Designing a minibinder against a gammaproteobacterial phage protein

The target was a phage protein from Gammaproteobacteria, or possibly one domain of it. Its site was a mostly helical surface of hydrophobic side chains mixed with charged ones.

Target sequence: MSLKIIIEDNIYSVDIPEDVTQNGETFFSKLDSDMDKGWQMSRQWVDKPDSLQRCQIVADRLADAISNENEMLTYLLAGYIVSRLPGVQEVHIDTEGEISETRFKSGQAQ

Starting binder, 65 residues: SDEEVRRAFRAGPREMVRRIREKKAAGEPYLLGGFIIAEEDIPLLEAVNEHMAEREVERRRRAAQ

Predicted complex (target, then binder):
Amino acid sequence: MSLKIIIEDNIYSVDIPEDVTQNGETFFSKLDSDMDKGWQMSRQWVDKPDSLQRCQIVADRLADAISNENEMLTYLLAGYIVSRLPGVQEVHIDTEGEISETRFKSGQAQ
Amino acid sequence: SDEEVRRAFRAGPREMVRRIREKKAAGEPYLLGGFIIAEEDIPLLEAVNEHMAEREVERRRRAAQ
């Protein structure tokens, strides 16, 4: 399963192993629980992020993981996104200071 | 060689597993990029590591052509 990650002018492609998407749910649920305690989304505190907001939070950390060349974390966070957004093909990560401006693209028109 | 690459990649998870267990014994969380990693996540980490090793093996094969 593949996810295209667009950060400003840079494009990264992550080929997510099936083991992550099939066996990662326990880990992904722990990320959900951690975010449900409240999260500082840039300039806004969000008491309990919804599904889209959770993916935006994770995408922000994914950009950091890529920048830090943390390949293990890159696969895990990309796995979270494709698990929560079935059919997603692209994420456009906003690094200019607004996590809520991150956008996801699906390959499905239907 | 392919086996040397795979062996090198497996050294990393062994150390990570040790650290995860040390943190658990100390009553502290093990953090990876700010996210909590528990002992139950080790099989997932190992699967990712095997994928990374296979990608490096494949990269080296293509570079040698």
């Amino acid at each position: 399963m593949s996810l295209k990650i667009i950060i400003e002018d840079n494009i990264y492609s992550v080929d997510i192993p099936e083991d992550v998407t099939q066996n990662g749910e326990t880990f992904f649920s722990k990320l959900d629980s951690d975010m449900d305690k409240g999260w500082q989304m840039s300039r806004q505190w969000v008491d309990k992020p919804d599904s889209l907001q959770r993916c935006q939070i994770v995408a922000d950390r994914l950009a950091d993981a890529i920048s830090n060349e943390n390949e293990m974390l890159t696969y895990l966070l990309a796995g979270y996104i494709v698990s929560r957004l079935p059919g997603v093909q692209e994420v456009h990560i906003d690094t200019e200071g607004e996590i809520s401006e991150t956008r996801f693209k699906s390959g499905q028109a239907q | 060689s392919d086996e040397e690459v795979r062996r090198a990649f497996r050294a990393g998870p062994r150390e990570m597993v040790r650290r995860i267990r040390e943190k658990k014994a100390a009553g502290e969380p093990y953090l990876l990029g700010g996210f909590i990693i528990a002992e139950e996540d080790i099989p997932l980490l190992e699967a990712v590591n095997e994928h990374m090793a296979e990608r490096e093996v494949e990269r080296r094969r293509r570079a040698a052509q």

The binder initially met the site with a loop carrying L32, F35 and I37, and with its second helix, which lay across target F27, M72, Y75 and L76. All structures and outcomes here were computed from predicted interfaces, not measured. Each trial modified the best design so far and was compared with it, and only improvements were carried forward. Residues belong to the binder unless marked as the target's.

1. F35Y left predicted affinity about the same. This loop phenylalanine rested against target L31, R61 and L77. Tyrosine kept those partners and also reached target F27 and L73, but the broader contact brought no net benefit.

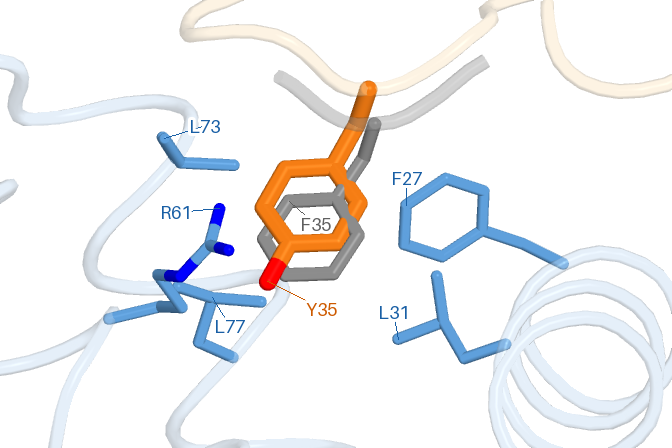
F35Y, with the old side chain in gray, the new in orange, and target F27, L31, R61, L73 and L77 in blue. Here and below, any dashes link polar atoms that lie close in one sampled model; some don't hold up in repeat predictions, and the text doesn't count them.

2. H51Y raised predicted affinity and was kept. On helix 2, both rings hydrogen-bonded to the backbone of target D15 and lay against target P17 and Y75. The larger tyrosine may have filled this spot better. In the loop, I36 also gained contact with target D34.

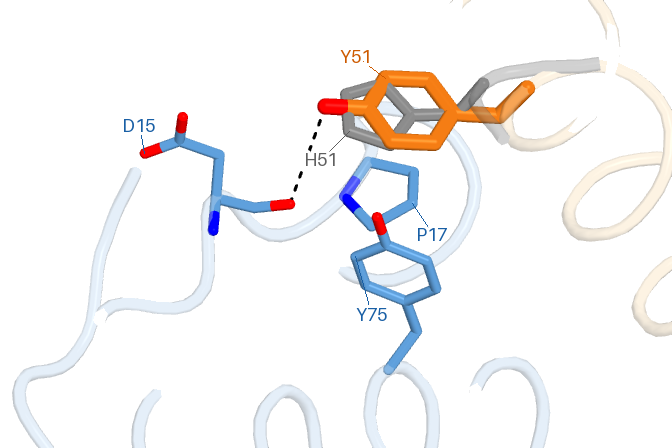
H51Y beside target D15, P17 and Y75.

3. F35Y, now on the design carrying Y51, lowered predicted affinity. Here phenylalanine also reached target M35 and W39, which tyrosine exchanged for target L73 and a hydrogen bond to target R61. I36 lost its backbone hydrogen bond to target D34, suggesting that accommodating the hydroxyl unsettled the loop.

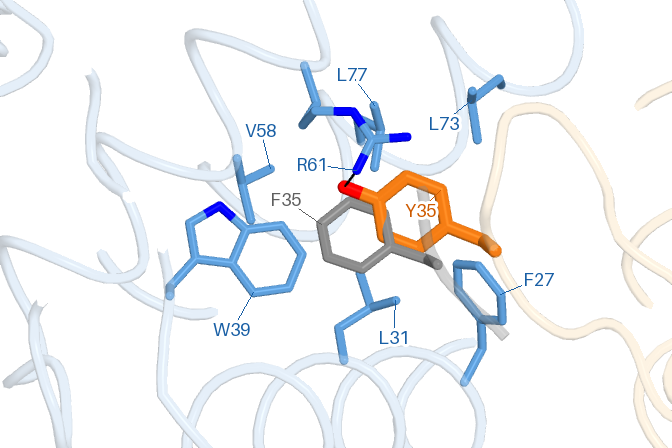
F35Y among target L31, W39, R61, L73 and L77.

4. With M16R and E40L, the design was far less likely to bind, by the model. M16 on helix 1 had touched target M72, and E40 on helix 2 had formed a salt bridge with target K30. The mutant could not be placed reliably, so its contacts offered no explanation.

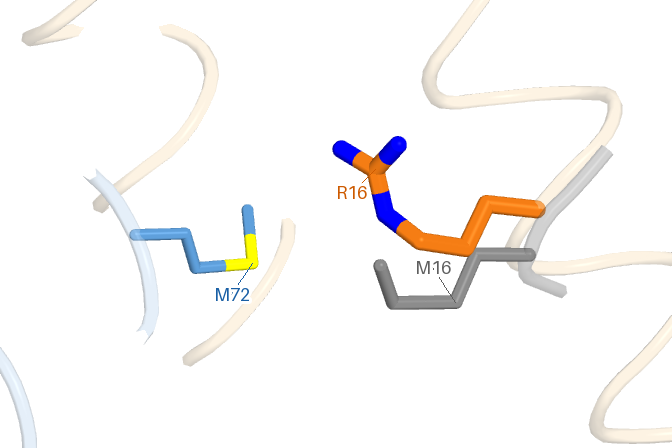
M16R near target M72.

5. L44Q and N49T, both on helix 2, sharply reduced predicted affinity. Leucine had nestled among target V20, F27 and L76, which glutamine only grazed. Position 49 hardly reached target M72 in either form. A polar amide on a hydrophobic patch seemed the likelier cause, though the mutations were not separated.

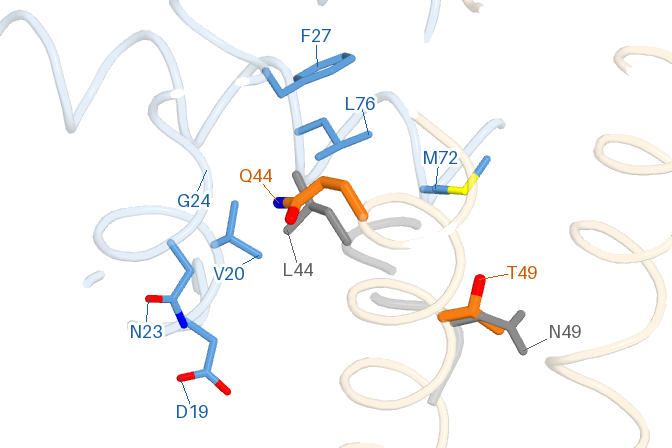
L44Q and N49T with target V20, F27, M72 and L76.

6. After F35H and A38E in the loop, predicted affinity fell. The smaller, more polar histidine lost target M35, W39 and L77, and I36 let go of target D34. E38 gained a salt bridge with target K30, which apparently did not compensate.

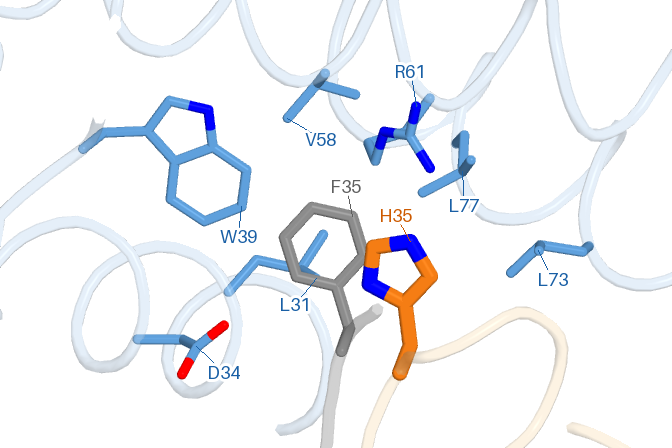
F35H among target L31, W39, R61, L73 and L77.

7. A47K made binding more likely, by the model, and was carried forward. Both residues touched target D19 from helix 2. Lysine plausibly complemented that acidic side chain, although no salt bridge appeared. Along the helix, D41, L45 and N49 gained contact with target K30, L76 and M72, respectively.

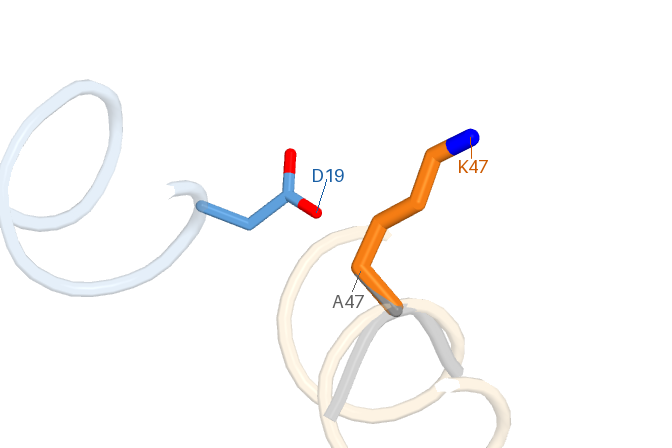
A47K beside target D19.

8. M52F caused a large fall in predicted affinity. The ring met target E71, M72 and Y75 just as methionine had, but V48, a turn away on helix 2, lost target Y75. A rigid ring may have fitted poorly where a flexible chain could adapt.

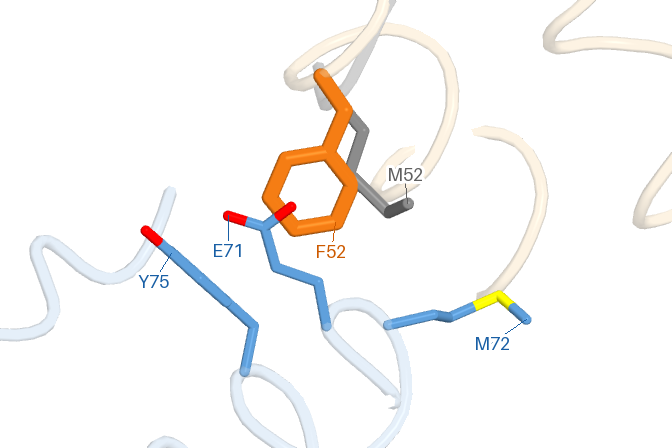
M52F against target E71, M72 and Y75.

9. L45R with N49M left the design much less likely to bind, by the model. Both positions still touched target M72, and R45 retained target L76, so lost contacts did not explain it. Placing a charge against these nonpolar residues may have been costly, but N49M could also have contributed.

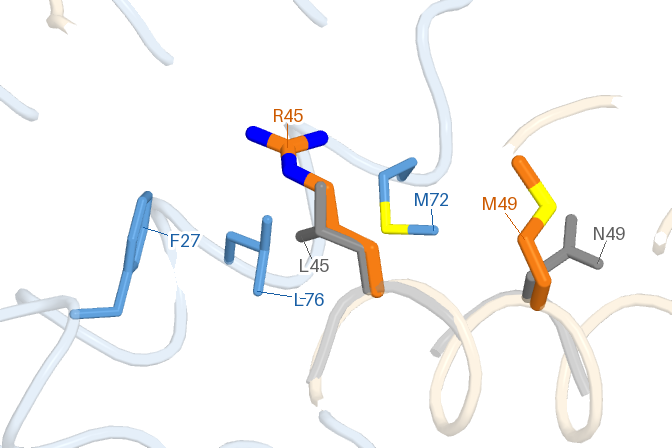
L45R and N49M with target F27, M72 and L76.

10. A38V made little difference to predicted affinity. Valine reached from the loop to target K30, which alanine had only brushed, and the I36 backbone gained a hydrogen bond to that lysine. E40 lost its salt bridge to the same residue, perhaps cancelling these gains.

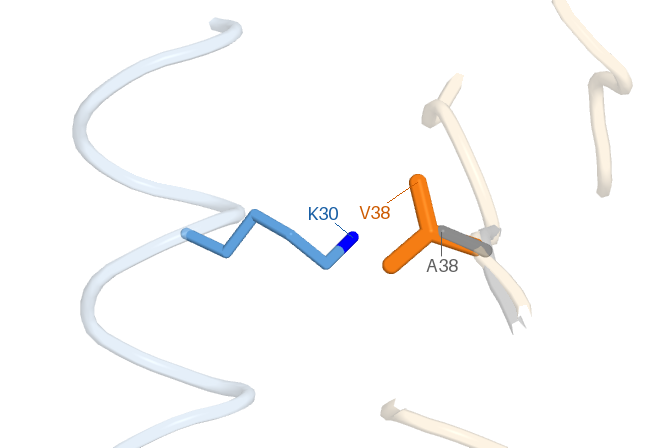
A38V beside target K30.

11. With E40L alone, predicted affinity fell steeply. The salt bridge to target K30 disappeared, and leucine found no stable partner. I37 and D41 also lost target F27, and F35 lost target L77, suggesting that glutamate had helped position both loop and helix.

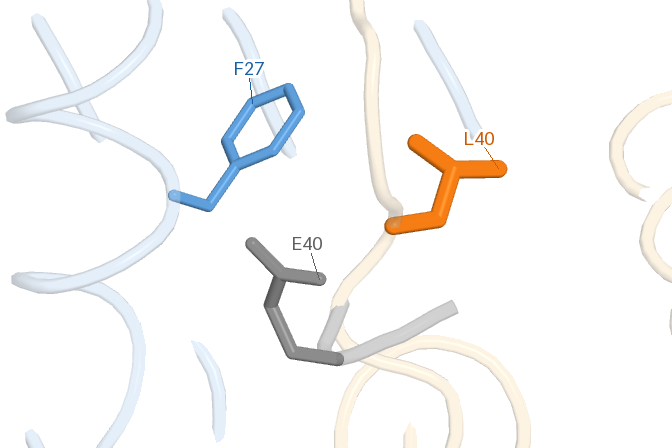
E40L and target F27, with the old binder overlaid on the new pose.

12. I36R lowered the modelled likelihood of binding. Arginine preserved the loop's backbone hydrogen bond to target D34 and added a salt bridge there, but brought its positive charge close to target K37. That repulsion, along with contacts lost by D41, L45 and N49, may have outweighed the bridge.

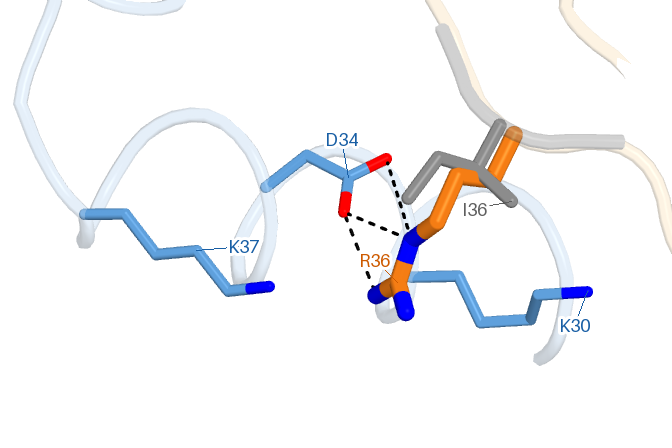
I36R with target K30, D34 and K37.

13. L45F kept predicted affinity roughly level. Phenylalanine retained target M72 and L76 and added target F27. This helix position appeared to accept a larger hydrophobic group without rewarding the extra bulk.

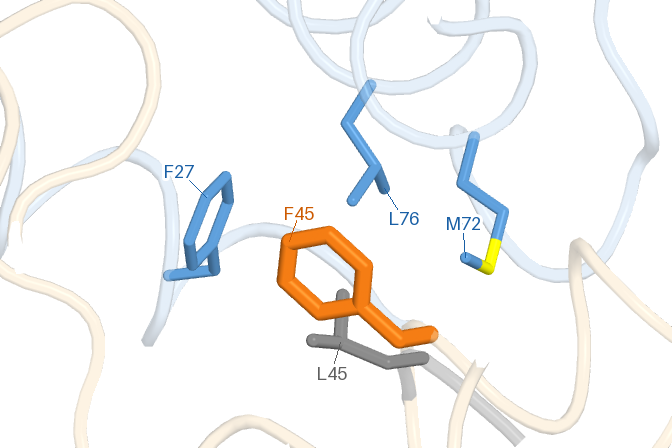
L45F against target F27, M72 and L76.

14. G34D made binding far less likely, by the model. Glycine had scarcely reached target W39, whereas aspartate pressed against it and formed a salt bridge with target R61. However, F35 lost target M35. The loop may have depended on glycine's small size or backbone freedom.

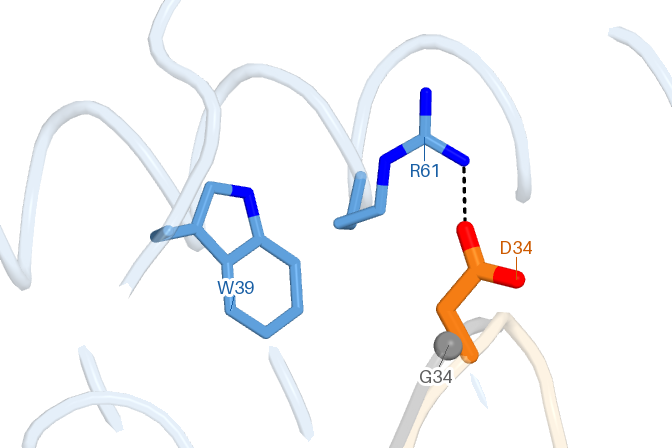
G34D beside target W39 and R61.

15. L44A sent predicted affinity sharply down. Leucine had sat against target F27 and L76, while alanine only skimmed the former. Shortening the side chain probably left a gap in the hydrophobic interface, and F35, I36 and E40 lost contacts too.

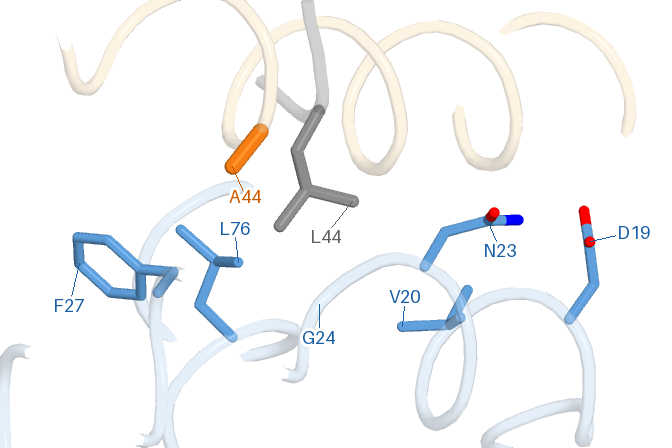
L44A with target V20, G24, F27 and L76.

16. Under M16I and I36H, predicted affinity held about steady. Position 16 remained in marginal contact with target M72. Histidine kept the backbone hydrogen bond to target D34 and added a further hydrogen bond to it, with no evident gain for the pair of mutations.

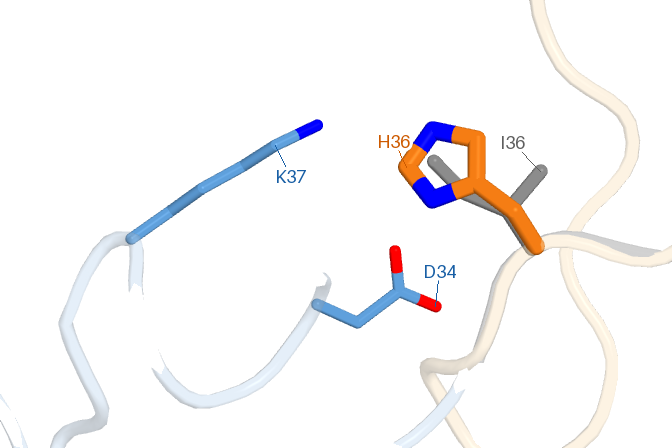
I36H near target D34 and K37.

17. G33Y and Y51E greatly lowered predicted affinity. In the loop, Y33 spread over target R61, D64, A65 and L73 and hydrogen-bonded to target N68, where glycine had made little contact. E51 traded target D15 and Y75 for backbone hydrogen bonds to target E18 and D19, approaching the latter's negative charge. That repulsion, the missing ring or the loss of glycine could each have contributed.

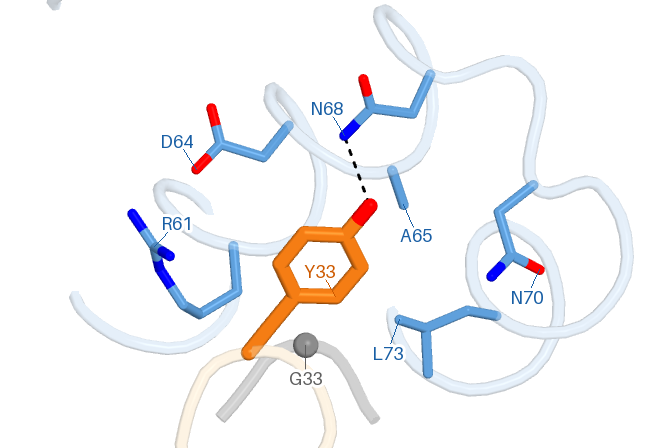
G33Y among target R61, D64, A65, N68 and L73.

18. With P13F and L45M, predicted affinity rose, and both were kept. Proline had lacked a lasting contact, but F13 reached target M72 from helix 1. M45 stayed against that methionine while giving up target L76, and R55 gained a salt bridge with target D15. Better enclosure of target M72 may have helped, though neither mutation was tested alone.

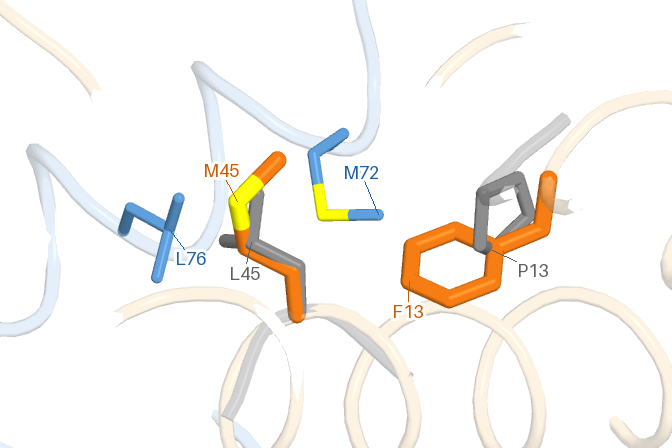
P13F and L45M with target M72 and L76.

The best design overall came from trial 18 and carried P13F, L45M, A47K and H51Y. Its predicted affinity was far above that of the start, and its interface was modelled with confidence.

Final binder: SDEEVRRAFRAGFREMVRRIREKKAAGEPYLLGGFIIAEEDIPLMEKVNEYMAEREVERRRRAAQ

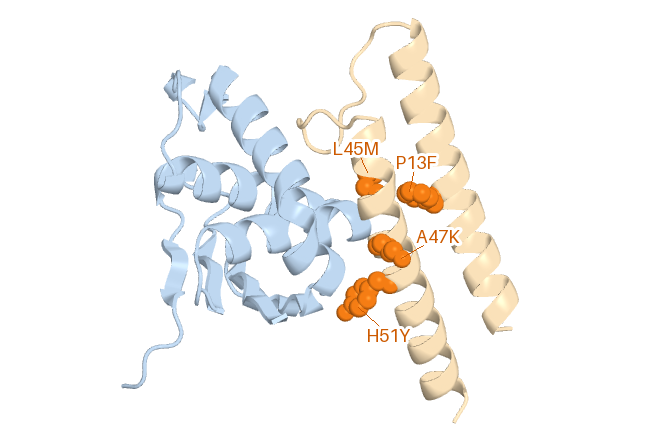
The final complex, with the target pale blue, the binder pale orange and the side chains changed from the start as orange spheres.

Against this target, the predictions favored a hydrophobic face on helix 2: leucine at 44 against target V20, F27 and L76, with V48 and a flexible M52 over target M72 and Y75. Tyrosine at 51 combined ring contact with a hydrogen bond to the target backbone, and F13 with M45 suited target M72. Around this face, they favored complementary charges, with E40 and D41 by target K30, K47 by target D19, and R55 by target D15. In the loop, they favored glycine at 34, phenylalanine at 35 and a backbone hydrogen bond from 36 to target D34.

The predictions argued against shrinking L44, placing phenylalanine at 52, replacing E40 with leucine, or putting arginine near target K37. Glutamine at 44, arginine at 45 and glutamate at 51 also looked unfavorable, though each was tried only alongside another mutation. New salt bridges did not reliably raise predicted affinity when existing contacts were lost with them.